# Shaping a minibinder against PqqD

A tyrosine lies on a β-sheet of coenzyme PQQ synthesis protein D (PqqD) from Bacillales, our target, with greasy side chains nearby. Facing it is a helical, 71-residue minibinder. Every structure here, and every gain, loss or tie, is calculated rather than measured.

Target: MTNVYLAEQQITQSPDSIVSDMNGEKVMFSIASGKYYNLGLIGGRIWELIATPTTARELVEKLLQEYNVSRTACEEQVDAFLRRLHQESLIEVRNLEAHR

Starting binder: MNEFSYGPALLQLARKKALKKRGGSVSSSELYRAREKALEEIAELAEKGEISERMAEMLEKLAEKVYEYLQ

The two are predicted to dock like this:
């Protein structure tokens, strides 16, 4: 329940995505997949935040400061969003503890 | 990010990108046709009411950006 996917791993954007932004709402196209993604407002903000290496724990804390949302709802949404981004190969993941 | 779309034009762009990523080439006419098909799909979604006119505008601008990037 509170186990947010990639909570302690560093996450960054994969390269080669093209974004269109209108008043903070984002739609994105992945060159690699050839798919369009409606990131919306909060998803668009997550996308901005992972332009630099960031953990899911840090994402949740930042979003709680910026949006009026419960921790539980935020964790669930970040979890689902990151799982989908990872499934689509839109993020790169690196373990903070040990990297070989 | 609540929706993913897999329309035929997106599949065409995926195939073109896959060729380009592996060092293949995509002719200008193939790229232009993929752009046109993507714009047609976006227009159809808007006409059906599946996306708003605002979303259609955002997606059309995005398709143009992709076309320019791939040229």

Each candidate alters the binder in the best design so far and is compared with that design.

## L62Y and Y69N

Problem: In helix 3, L62 nestles among target I18, V19, S20, V27, M28, F29 and Y36. Binder Y69 touches target I18 and I31 and hydrogen-bonds to D16. What do tyrosine and asparagine do here?

Solution: Computed binding goes down, and the starting design stays. The candidate cannot be placed reliably, so crowding at 62 and lost packing at 69 are only guesses.

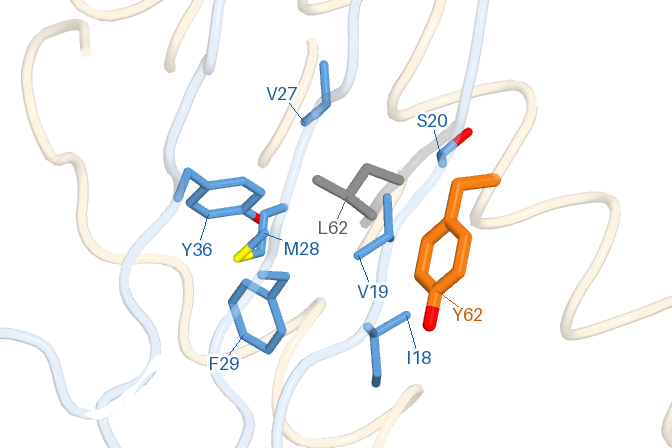
L62Y by target V27, F29 and Y36, with the old side chain gray, the new one orange and target residues blue. Here and below, any dashes link polar atoms that lie close in one sampled model; only those that persist from model to model count as bonds in the text.

## A63T

Problem: A63, in helix 3, grazes target Y36. How does threonine compare?

Solution: A63T is expected to help and is carried forward. T63 has no lasting target contact. Binder F4 gains target V27, while binder L59 loses Y36 and Y69 loses its bond to D16. The benefit may be indirect.

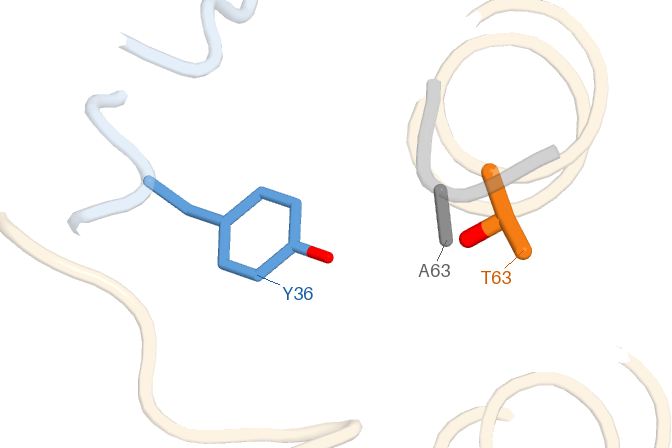
A63T beside target Y36.

## L11E and L62M

Problem: L11, in helix 1, rests on target F29, G34 and Y36, while L62 sits mid-sheet. What follows from glutamate and methionine?

Solution: The pair falls far behind in the prediction and is dropped. E11 keeps only target G34, and M62 loses V27. A charge beside aromatic rings or a looser central fit could be responsible.

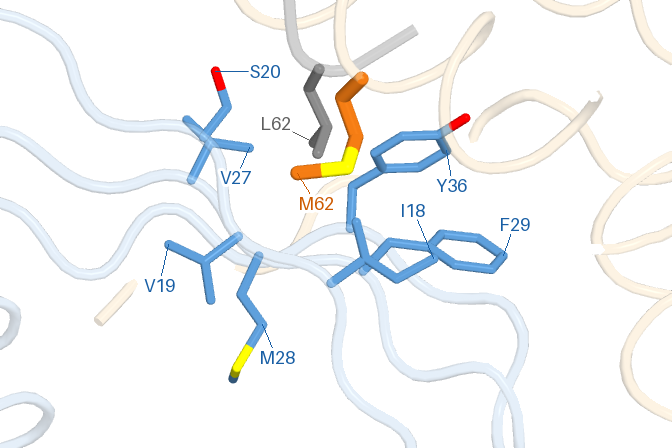
L62M among target I18, V27, F29 and Y36.

## Y6E and L11Y

Problem: Binder loop residue Y6 leans on target Y36, which L11 touches along with F29 and G34. How do glutamate and tyrosine fare?

Solution: They are predicted to weaken binding and are not kept. E6 makes no consistent contact, while Y11 holds target F29 and Y36 but loses G34. Removing the ring at 6 may uncover Y36, though neither change is isolated.

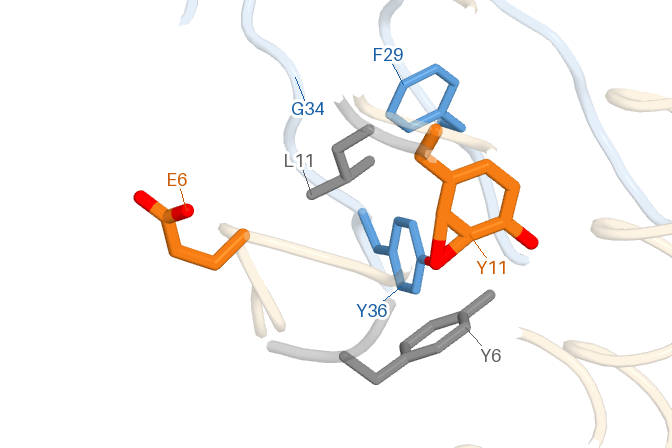
L11Y and Y6E near target F29, G34 and Y36.

## A18W and M55H

Problem: Binder A18, in helix 1, brushes target I31, and M55, in helix 3, lies against target V27. What about tryptophan and histidine?

Solution: This candidate is inferior by the score and is set aside. W18 reaches target I31 and A32 and hydrogen-bonds to D16, but H55 leaves V27 and only skims E25 and N38. Lost nonpolar cover on V27 may outweigh the additions.

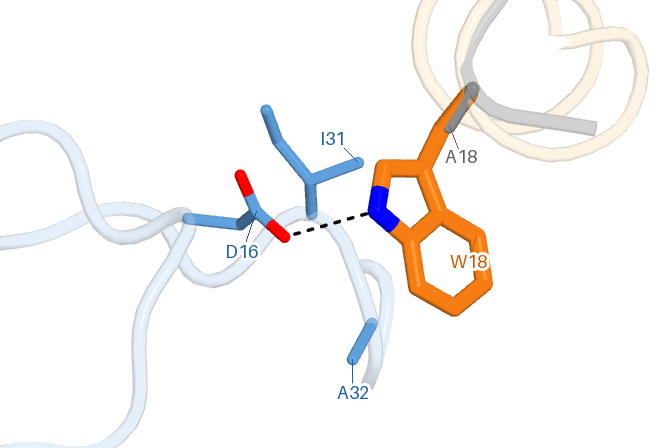
A18W near target D16, I31 and A32.

## L11K

Problem: What happens when lysine alone replaces L11, against target F29, G34 and Y36?

Solution: Computed binding holds about level, and leucine stays. K11 loses target F29 but keeps G34 and Y36, perhaps using its hydrocarbon stem. The earlier setbacks involving position 11 may therefore reflect those particular side chains or their companion changes.

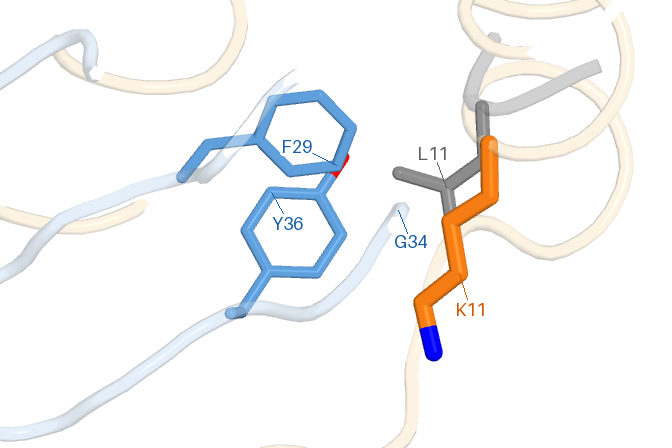
L11K beside target F29, G34 and Y36.

## F4W and M55W

Problem: Binder loop residue F4 touches target V27, Y36, Y37 and N38, with a backbone-to-backbone hydrogen bond to Y36. M55 also touches V27. What do two tryptophans do?

Solution: Computed binding goes down sharply, so neither is kept. W4 retains only target Y36, bond included. W55 touches target V27 and N38, while binder L59 shifts from V27 to Y36. The bulky rings may compete for space.

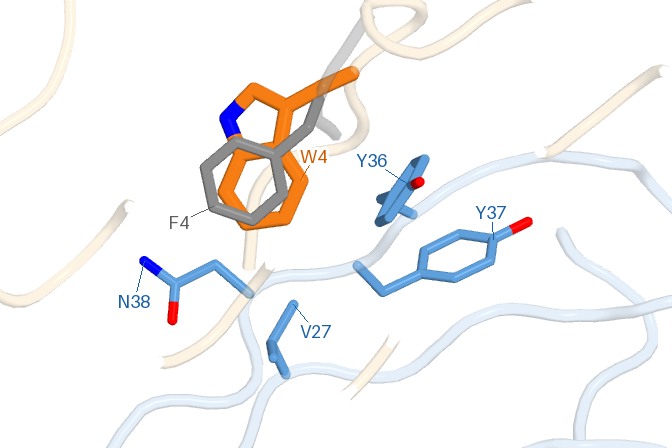
F4W near target V27, Y36, Y37 and N38.

## L10F and V66I

Problem: L10, in helix 1, grazes target Y36, and V66, in helix 3, meets target I18 and F29. How do larger nonpolar residues fare?

Solution: The pair comes out ahead in the prediction and joins A63T. F10 has no stable target contact, and I66 keeps valine's partners. Binder R15 now touches target I31 and hydrogen-bonds to its backbone, while F4 loses V27 and Y37. Fuller packing or a resettled helix 1 could explain the gain.

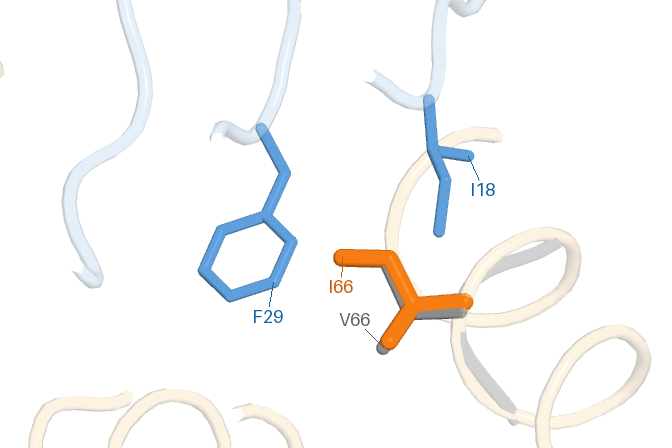
V66I against target I18 and F29.

## M58F

Problem: M58, in helix 3, lies along target M22, E25, K26 and V27, its backbone hydrogen-bonded to S20. What does phenylalanine do here?

Solution: M58F is predicted to weaken binding greatly, so methionine stays. F58 keeps those contacts and adds packing on target S20 and D21, so the contacts alone do not explain the loss. A rigid ring may fit less comfortably than a flexible chain.

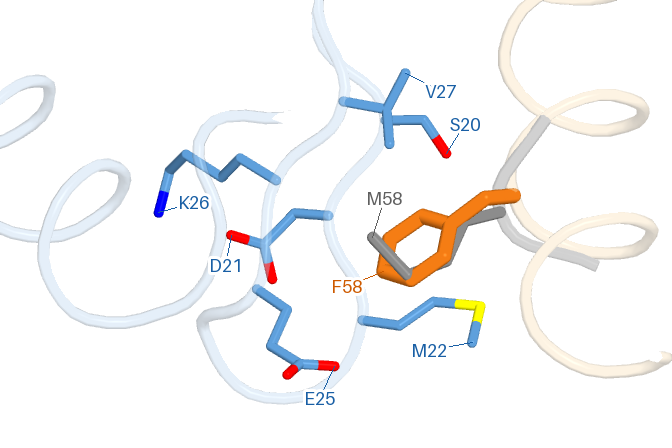
M58F among target S20, D21, M22, E25, K26 and V27.

## K65E

Problem: K65, in helix 3, hydrogen-bonds to the backbone of target V19. What does reversing its charge do?

Solution: The prediction is essentially a tie, and lysine remains. E65 gives up that bond and rests on target S20, while binder K61 bonds to the backbone of target D21, possibly compensating.

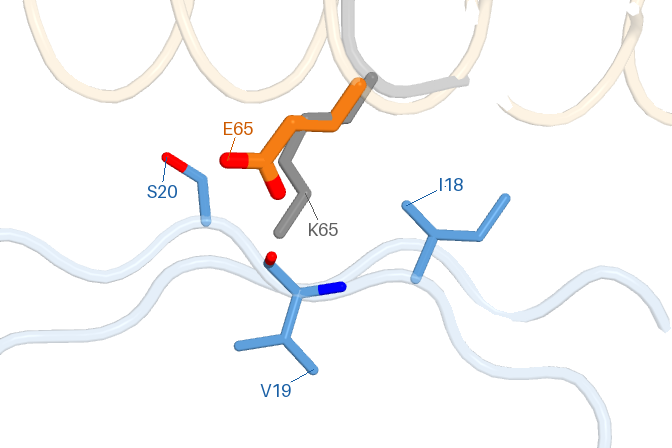
K65E near target I18, V19 and S20.

## M55Q and Y69I

Problem: M55 covers target V27, and Y69 spans target I18 and I31. How do glutamine and isoleucine compare?

Solution: Together they are expected to hurt and are discarded. Q55 loses its hold on the target, and I69 reaches only I18. Binder M58 also loses its bond to target S20. Thinner nonpolar cover at either end is a plausible cause.

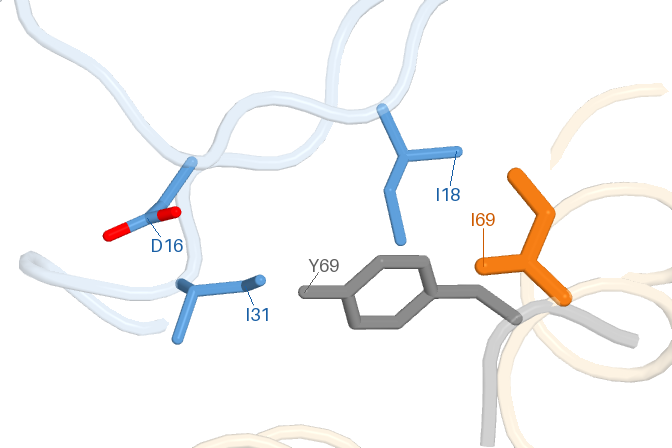
Y69I near target D16, I18 and I31.

## K48R

Problem: K48, in helix 2, has no persistent target contact. Does arginine matter here?

Solution: Computed binding scarcely moves, and lysine stays. R48 keeps the charge and likewise stays off the target, which probably explains the tie.

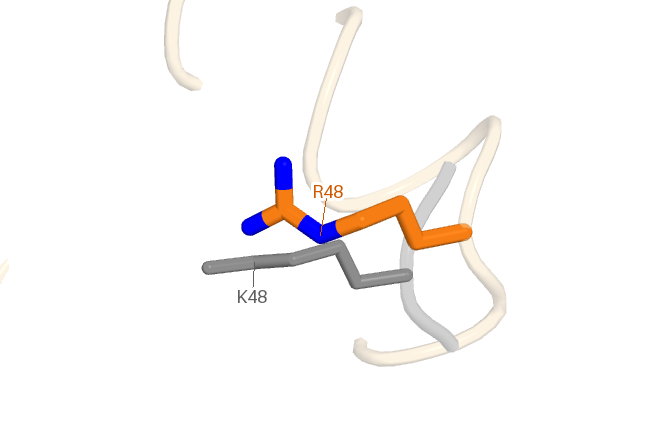
K48R, with no target residue close enough to draw.

## L62K

Problem: L62 touches target I18, V19, S20, V27, M28 and F29. What does lysine do in its place?

Solution: The candidate is far inferior by the score, and leucine remains. No trustworthy binding arrangement emerges. Burying a charge in this greasy patch is probably too costly.

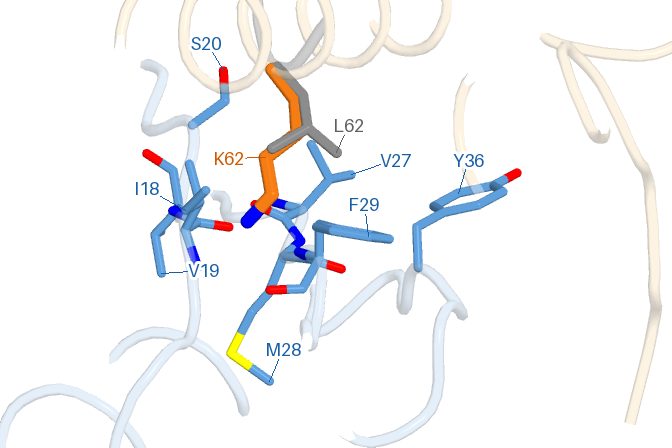
L62K laid onto the earlier design's pose, near target I18, V27 and F29.

## F4G and S5K

Problem: In the binder's opening loop, F4 now just hydrogen-bonds through its backbone to target Y36, which S5 brushes. What follows from glycine and lysine?

Solution: The pair is predicted to strengthen binding, and both are carried forward. G4 and K5 only graze target Y36, so new contacts do not account for the gain. Shedding an idle ring may relax the loop, but lysine could also contribute.

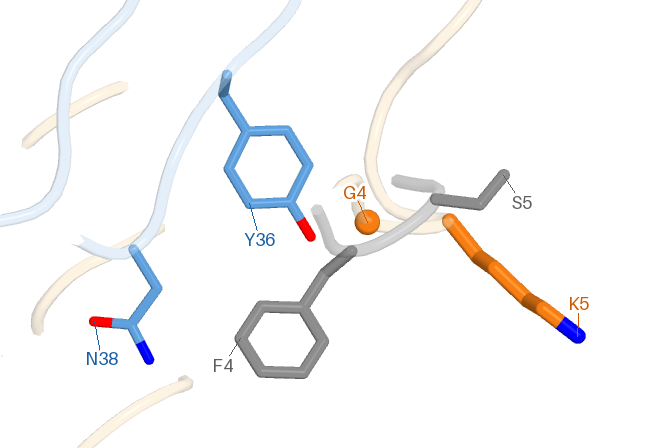
F4G and S5K near target Y36 and N38.

## K17A and L45M

Problem: Neither K17 in helix 1 nor L45 in helix 2 regularly touches the target. What do alanine and methionine do?

Solution: Computed binding goes down, and both are dropped. The new residues also stay clear of the target, but binder L19 loses target I31, hinting at a shift within the binder.

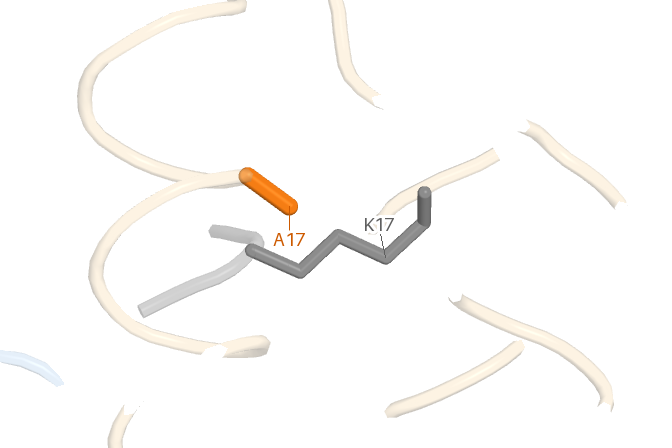
K17A, with no target residue close enough to draw.

## E57K

Problem: E57, in helix 3, rests on target M22. How does lysine compare?

Solution: The prediction is about even, so glutamate stays. K57 only skims target M22, while binder K61 gains a bond to the backbone of target D21. This position seems tolerant of either charge.

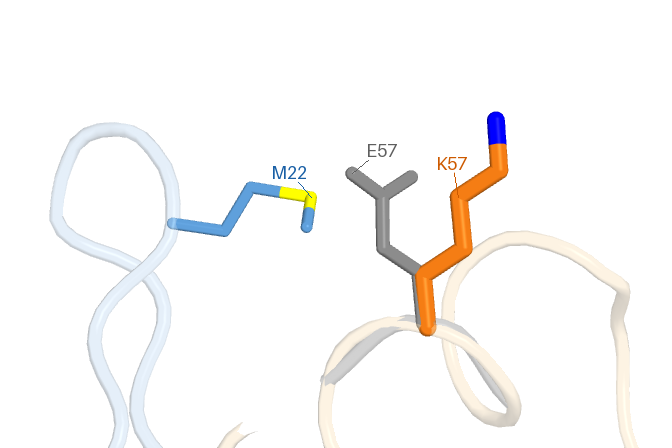
E57K beside target M22.

## What the predictions favor

The best design carries F4G, S5K, L10F, A63T and V66I. It comes out far ahead of the start in the prediction, with a confidently modelled interface.

Final binder: MNEGKYGPAFLQLARKKALKKRGGSVSSSELYRAREKALEEIAELAEKGEISERMAEMLEKLTEKIYEYLQ

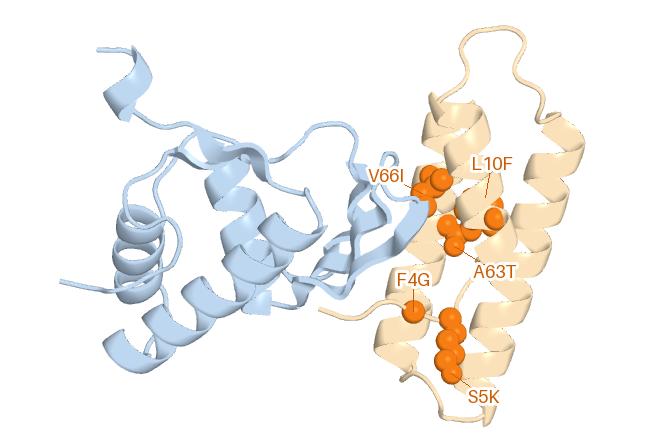
The final complex, with the target pale blue, the binder pale orange and side chains that differ from the start as orange spheres.

The predictions favor a nonpolar helix 3 face on the target's sheet: leucine at 62, flexible methionine at 58, M55 and L59 over target V27, and I66 and Y69 over target I18. Binder Y6 and L11 cover target Y36, and M1 reaches target Y37, L39, F81, R84 and L85. Around the rim, binder R54 forms a salt bridge with target E25, and R15 bonds to the backbone of target I31 and A32.

Binder positions 48, 57 and 65 tolerate the charged alternatives tried, and 11 tolerates lysine. The clearest things to avoid are lysine at 62 and phenylalanine at 58. Replacing M55 and putting tryptophan at 4 also look unfavorable, though both were tried only in pairs. Fit appears to matter more to this target than added contact.